# Remodelling a minibinder against the HD-GYP domain of VC_1348

The target is the HD-GYP domain of VC_1348, a probable cyclic di-GMP phosphodiesterase from Vibrio cholerae serotype O1.

Target sequence: LDRMQDAVVFALASLAETRDPETGNHLLRTQHYVKVLAQRLATTDKYRDVLSPTVIDTYFKAAPLHDIGKVGIPDNILLKPGKLTPDEFTTMRNHALLGKLALEKAEKLSGACTALINVAKEIAMGHHEKWDGSGYPLGLKGDDIPLSARLMALADVYDALICRRVYKEPMSHEEAKAIILQGRGSHFDPMVIDAFLIEEQNFIDIAQKFAD

Starting binder, 74 residues: MSREEFREFLLDVAAVGIAAVVGGGLEEELDEYERRLEEYVETDPEFAPALARFLAAFRRFRRLLRRARRRRRR

This is the structural model for those sequences.
């Protein structure tokens, strides 16, 4: 395994996070949460043949790039304390599309279509979609949402709930779990929820190991 | 620069960075974007604070990229 290449991808992904002082080790934690979920799902009949170790490694490496499009969001929106207006929220939602566009430009420049870029595009475009179709930007529903993005959706929300944010105290694992379970079948894929429940101790361990 | 130019510039820097990681090469392009970042930090008061933070991270990324490329040659 090439640990130096992982560090390079991680450093690149961190460009999007340089303007968000509240996200500390967010990228480290969420890529590990995604890996844990993928490993559990690989034991199921539905995903055993999809989630090879190589695919899981690609998910792990691509996950840090999920918010690369935030480099294009203005500071007055990205860093705003408090609630965004509807217009500001619309602008913030564009980070999904901007991320895909940056990755497409990278494909053209490199002349290569790699698994890393393809999964990164899936996650960037899909990680705000919701299982019931009520998400954005495309309103994808169910299995039409890429699996990589369905995993990131849960990982991202879990991290947001358990971490200290400006004007918000972190929740306990049990409090975050209760909120996540309320989204079973609506926000989150039921199979991803089931994987989370089986692997919840690993989520606790990751949160502690990579605490801010 | 305008807000639109700021957005496009940073997306272009990110795109070149990703391309360099996955496809190799692009040292001249990375040098050029680093120089442009340095220039804008000095000359664009509206965006200078954000660009300075981004430049610091971009330099860190480039150091790691160069180290990774040296190891592959060995």
């Amino acid at each position: 395994l090439d640990r130096m290449q992982d560090a390079v991808v991680f450093a690149l992904a961190s460009l999007a996070e340089t303007r968000d002082p509240e996200t500390g080790n967010h990228l480290l934690r969420t890529q590990h949460y995604v890996k844990v979920l993928a490993q559990r799902l690989a034991t199921t009949d539905k995903y055993r043949d999809v989630l090879s170790p190589t695919v899981i490694d690609t998910y792990f490496k691509a996950a840090p790039l999920h918010d690369i499009g935030k480099v294009g969001i203005p500071d007055n929106i990205l860093l705003k304390p408090g609630k965004l207006t509807p217009d500001e929220f619309t602008t913030m939602r564009n980070h999904a599309l901007l991320g895909k566009l940056a990755l497409e430009k990278a494909e053209k420049l490199s002349g290569a279509c790699t698994a890393l870029i393809n999964v990164a595009k899936e996650i960037a475009m899909g990680h705000h979609e919701k299982w019931d179709g009520s998400g954005y930007p495309l309103g994808l529903k169910g299995d039409d949402i890429p699996l990589s993005a369905r995993l990131m959706a849960l990982a991202d929300v879990y991290d947001a709930l358990i971490c200290r944010r400006v004007y918000k105290e972190p929740m306990s694992h049990e409090e975050a779990k209760a909120i996540i379970l309320q989204g079973r079948g609506s926000h989150f894929d039921p199979m991803v929820i089931d994987a989370f429940l089986i692997e919840e101790q690993n989520f606790i361990d990751i949160a502690q190991k990579f605490a801010d | 620069m305008s807000r639109e130019e700021f957005r496009e510039f940073l997306l272009d820097v990110a795109a070149v960075g990703i391309a360099a990681v996955v496809g190799g090469g692009l040292e001249e392009e990375l040098d050029e974007y680093e120089r442009r970042l340095e220039e804008y930090v000095e000359t664009d008061p509206e965006f200078a604070p954000a660009l300075a933070r981004f430049l610091a991270a971009f330099r860190r990324f480039r150091r790691l990229l160069r180290r990774a490329r040296r190891r592959r040659r060995r």

The site is mostly helical and hydrophobic. The binder's first helix lies along target Val71, Leu98, Ala102 and Ala106, while its third sets Phe54, Phe58 and Phe61 against a surface that includes target Val8, Leu12 and Leu15. Salt bridges join binder Asp12 to target Lys105 and binder Arg53 to target Asp75. Every structure and binding outcome here is predicted, not measured.

Each trial modifies the working design, meaning the best design so far.

## Trial 1: L11I and V21L

After L11I and V21L, the binder likely binds as before. Binder Ile11 keeps leucine's contacts with target Val71 and Leu98 and adds Gly72, Leu101 and Ala102. Binder Leu21 extends from target Val8 to Val9. Touching more residues brings no evident benefit, and neither replacement is kept.

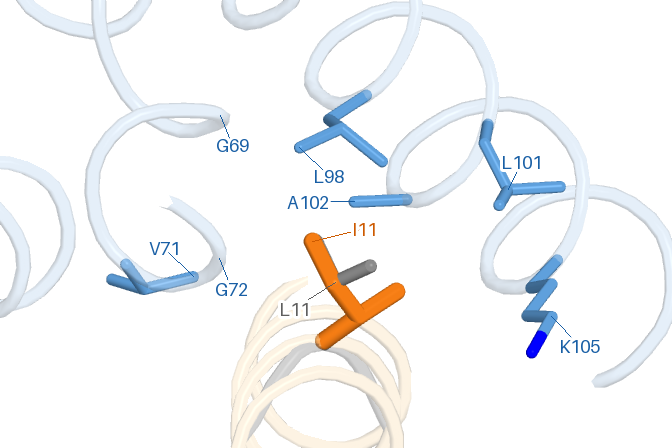
L11I near target Val71, Leu98 and Ala102, with the old side chain gray, the new one orange and target residues blue. In every panel, a dashed line is a polar contact in that particular model; the text goes by what most predictions agree on, which may be fewer bonds.

## Trial 2: A14L and F58M

The A14L and F58M variant shows essentially unchanged predicted binding. Binder position 14 trades target Ile68 for Leu15, Ala16 and Val71, while binder Met58 only grazes target Leu15, where the aromatic ring rested. A gain may offset a loss. Both replacements are dropped.

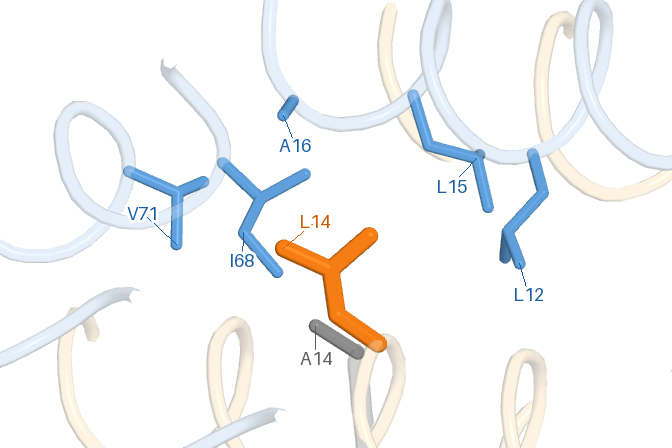
A14L among target Leu15, Ala16, Ile68 and Val71.

## Trial 3: A50Q and A68Y

Swapped into the working design, A50Q and A68Y are predicted to boost binding. Binder Ala50 hardly reaches the target, whereas Gln50 hydrogen-bonds to the backbone of target Ile73 and Asp75 and to the Asp75 side chain. Binder Tyr68 spreads beyond alanine's contact with target Met4 to Gln5 and Val8.

An amide suits exposed polar groups, and a broad ring can cover a helix surface, so either could explain the gain. Both are carried forward.

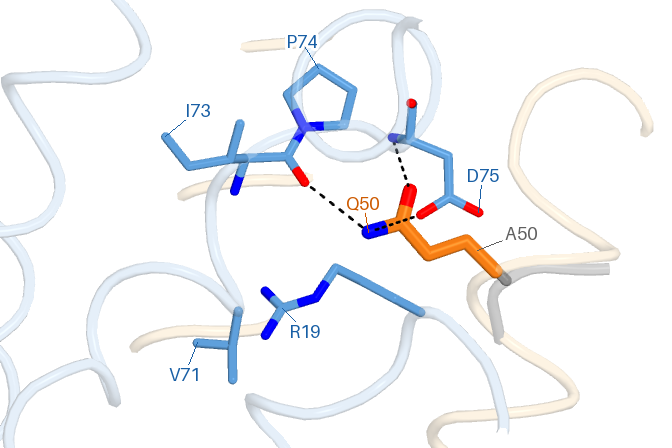
A50Q beside target Ile73, Pro74 and Asp75.

## Trial 4: I18V, A19V and R53H

After I18V, A19V and R53H, the binder likely binds far more loosely. Both new valines retain their predecessors' neighbours, including target Ala106. Binder His53, shorter than arginine and usually neutral, loses the salt bridge to target Asp75 and a hydrogen bond to the target Thr18 backbone. Binder Gln50 also loses its bond to that aspartate's side chain.

This polar damage is a plausible cause, though crowding by binder Val19 cannot be excluded. The working design stands.

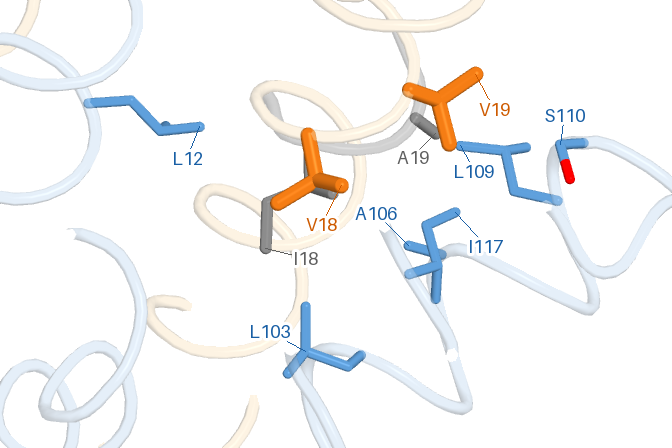
I18V and A19V facing target Leu12, Ala106, Leu109 and Ile117.

## Trial 5: G23A and Q50K

The G23A and Q50K variant shows about the same modelled binding. Binder Ala23 settles against target Ser110, which glycine only skims. Binder Lys50 forms a salt bridge with target Asp75 and hydrogen-bonds to the backbone of Val71 and Ile73, apparently standing in for glutamine as a donor. Neither replacement is adopted.

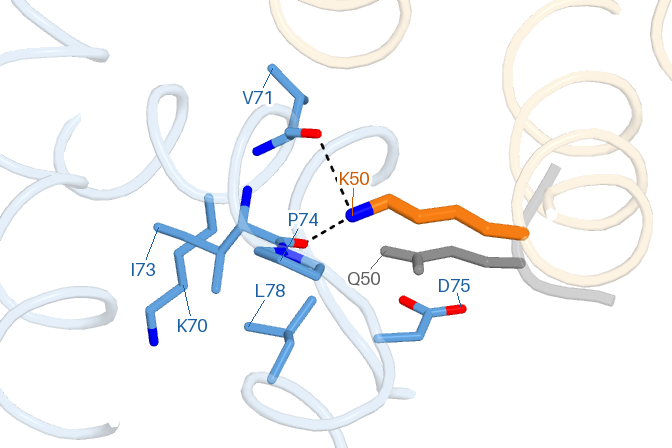
Q50K near target Val71, Ile73 and Asp75.

## Trial 6: I18A and V21F

Introduced together, I18A and V21F leave expected binding much as it was. Shrinking binder residue 18 gives up target Leu103, Ala106 and Ile117, leaving Leu12. Meanwhile, binder Phe21 reaches beyond target Val8 to Gln5, Val9 and Leu116. The ring may compensate for lost hydrophobic surface, but neither replacement is retained.

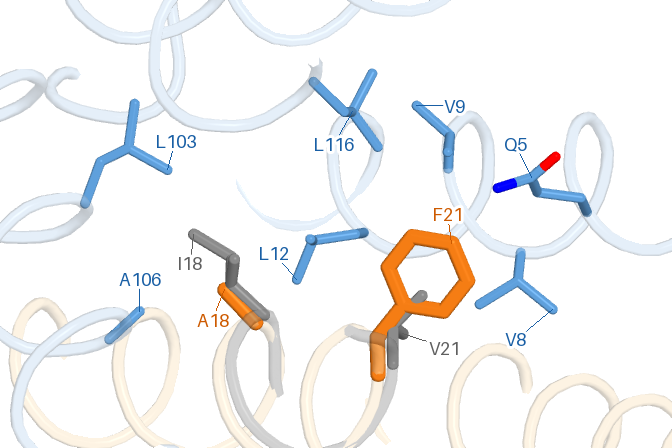
V21F and I18A with target Val8, Val9, Leu12 and Leu116.

## Trial 7: G17I and Y68R

After G17I and Y68R, the binder likely holds about as tightly. Binder Ile17 rests against target Leu12, which glycine scarcely reaches. Binder Arg68 keeps tyrosine's contacts with target Met4 and Gln5 but loses Val8; its long aliphatic stem may partly substitute for the ring. The working design is unchanged.

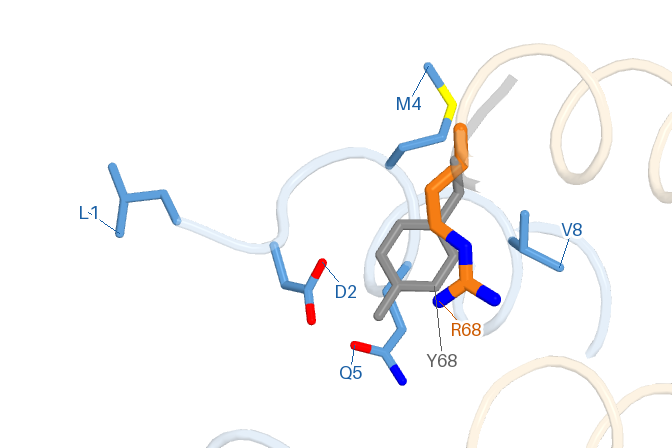
Y68R beside target Met4, Gln5 and Val8.

## Trial 8: V21L and Y68R

The V21L and Y68R variant shows no clear shift in predicted binding. Binder Leu21 only brushes target Val8, valine's partner, while binder Arg68 retains Val8 alone of tyrosine's neighbours. A new salt bridge between binder Arg60 and target Glu22 may balance the looser fit. Both replacements are set aside.

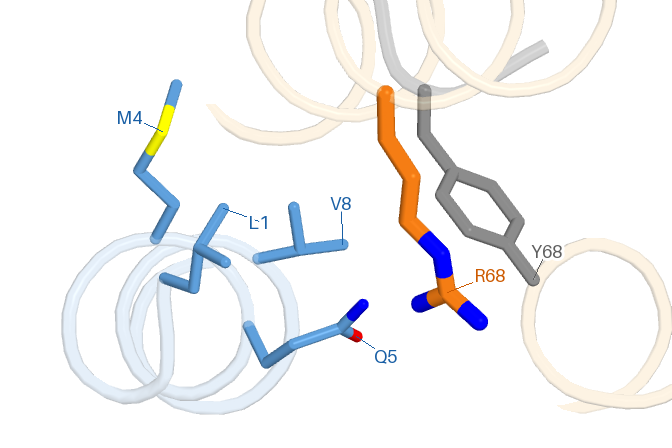
Y68R with target Leu1, Met4, Gln5 and Val8.

## Trial 9: E8Q and A14V

Placed in the working design, E8Q and A14V are predicted to impair binding. Binder Glu8 forms a salt bridge with target Lys105, but neutral Gln8 finds no lasting partner. Binder Val14 meets target Ile68 just as alanine does.

The lost charge pair is the simplest explanation, especially since leucine is tolerated at position 14 in trial 2. However, valine's branched side chain suits helices less well and could contribute. Neither is kept.

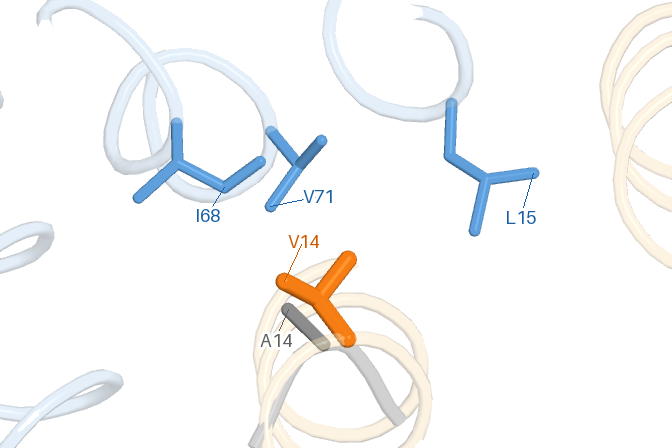
A14V among target Leu15, Ile68 and Val71.

## Trial 10: I18A and Q50R

After I18A and Q50R, the binder likely binds much as before. Binder Arg50 replaces glutamine's bonds with a salt bridge to target Asp75 and hydrogen bonds to the backbone of Lys70, Val71 and Ile73. Binder Ala18 largely withdraws from target Leu12, Leu103, Ala106 and Ile117. Alongside trial 6, this suggests that bulk at position 18 is dispensable or readily compensated. The working design stays.

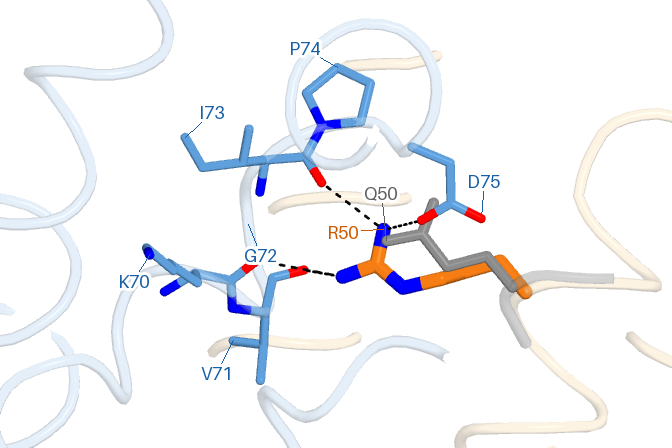
Q50R near target Lys70, Val71, Ile73 and Asp75.

## Trial 11: Q50A and Y68R

The Q50A and Y68R variant shows reduced computed binding. Binder Ala50 touches target Arg19, but its methyl group cannot reproduce glutamine's hydrogen bonds, and the bridge from binder Arg53 to target Asp75 disappears too. Binder Arg68 contacts only target Val8.

Because Y68R is tolerated in trials 7 and 8, position 50 is the likelier cause, although it is not tested alone. Both replacements are discarded.

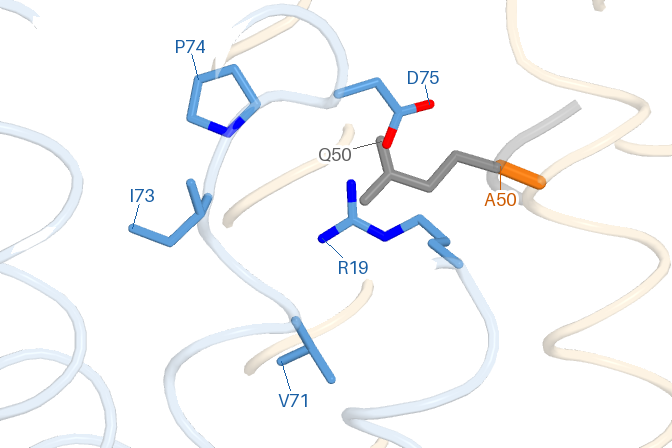
Q50A with target Arg19, Ile73 and Asp75.

## Trial 12: R7Q and V13S

Swapped into the working design, R7Q and V13S strengthen predicted binding. Binder Gln7 lies against target Gly72 and Leu98, as arginine does, and neither valine nor serine at binder position 13 steadily touches the target. The contacts do not explain this gain. Both replacements are carried forward.

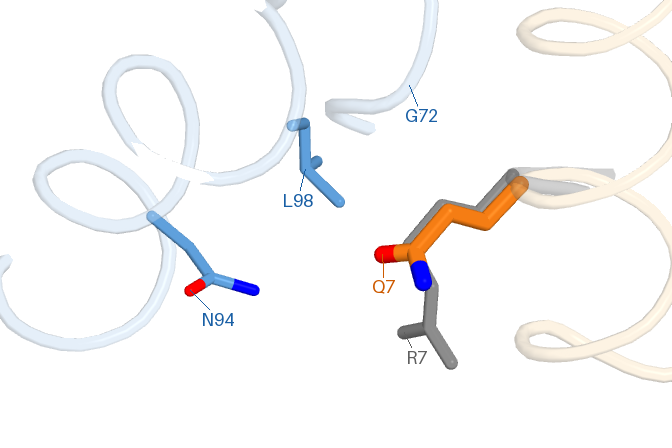
R7Q beside target Gly72, Asn94 and Leu98.

## Trial 13: R3W, D12N and R71A

After R3W, D12N and R71A, expected binding stays about level. Binder Trp3 keeps target Pro74 and adds Thr91, while binder Ala71 preserves the contact with target Met4. Binder Asn12 exchanges the salt bridge to target Lys105 for a hydrogen bond, but binder Glu8 now pairs with that lysine, perhaps covering the loss. None is adopted.

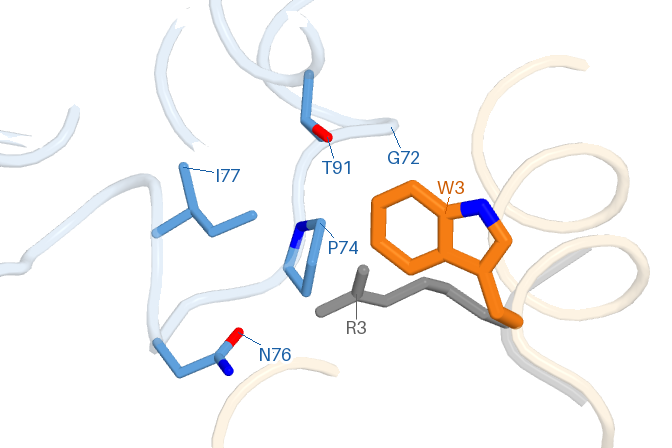
R3W near target Pro74 and Thr91.

## Trial 14: L11I, V21F and R71A

The L11I, V21F and R71A variant shows slightly improved predicted binding. Binder Ile11 adds target Gly72, Leu101 and Ala102 to Leu98. Binder Phe21 adds target Gln5 and Val9 to Val8 and Leu12, and binder Ala71 still meets target Met4.

Fuller hydrophobic coverage may help, but each replacement also appears in an earlier neutral trial, so none earns individual credit. All three join the working design.

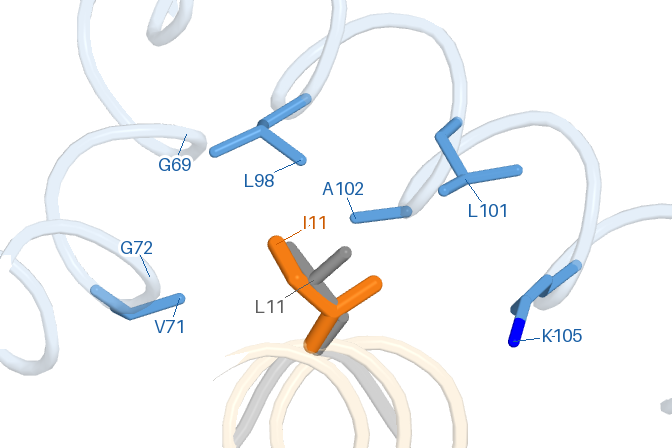
L11I among target Gly72, Leu98, Leu101 and Ala102.

## Trial 15: Q7V and V22S

Added to the working design, Q7V and V22S do not appreciably alter modelled binding. Binder Val7 keeps target Gly72 and Leu98 as neighbours. Small, polar Ser22 on the binder loosens valine's contact with target Ile117, suggesting some tolerance there. Neither replacement is kept.

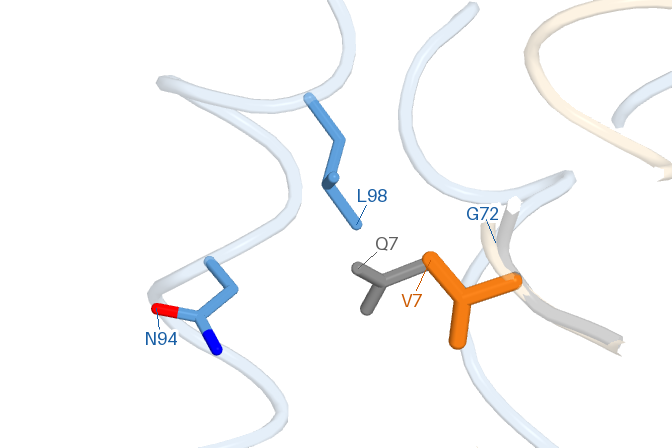
Q7V beside target Gly72, Asn94 and Leu98.

## The resulting design

The best design comes from trial 14 and carries R7Q, L11I, V13S, V21F, A50Q, A68Y and R71A. It is predicted to bind far better than the start, with a confidently modelled interface.

Final sequence: MSREEFQEFLIDSAAVGIAAFVGGGLEEELDEYERRLEEYVETDPEFAPQLARFLAAFRRFRRLLRRYRRARRR

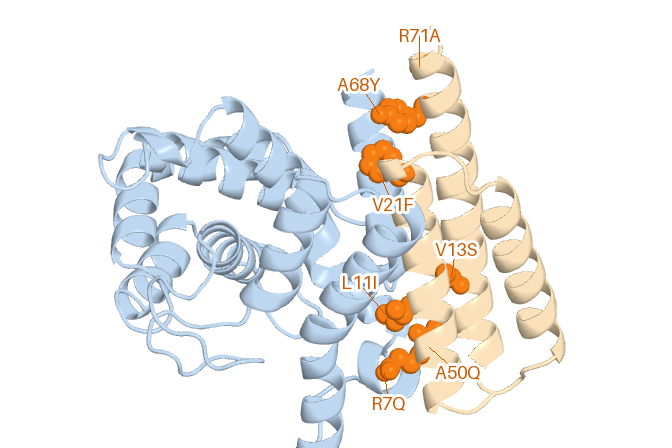
The final complex, with the target pale blue, the binder pale orange and side chains that differ from the start as orange spheres.

## What this target wants from a binder

The predictions favor a long hydrogen-bond donor at binder position 50, facing target Asp75 and the nearby backbone. Glutamine serves, and variants carrying lysine or arginine fare similarly. They also favor keeping binder Arg53 beside that aspartate, and acidic residues at binder positions 8 and 12 near target Lys105.

Hydrophobic coverage in the favored model comes from binder Ile11, Ile18 and Phe21, close-fitting Ala15 and Ala19, and the rings of Phe54, Phe58, Phe61 and Tyr68. Several of these are never varied, while positions 18, 21 and 68 appear fairly tolerant.

The combinations to avoid, according to the predictions, are I18V with A19V and R53H, E8Q with A14V, and Q50A with Y68R. Each removes a polar link to target Asp75 or Lys105, which suggests preserving those links while adjusting the hydrophobic surface.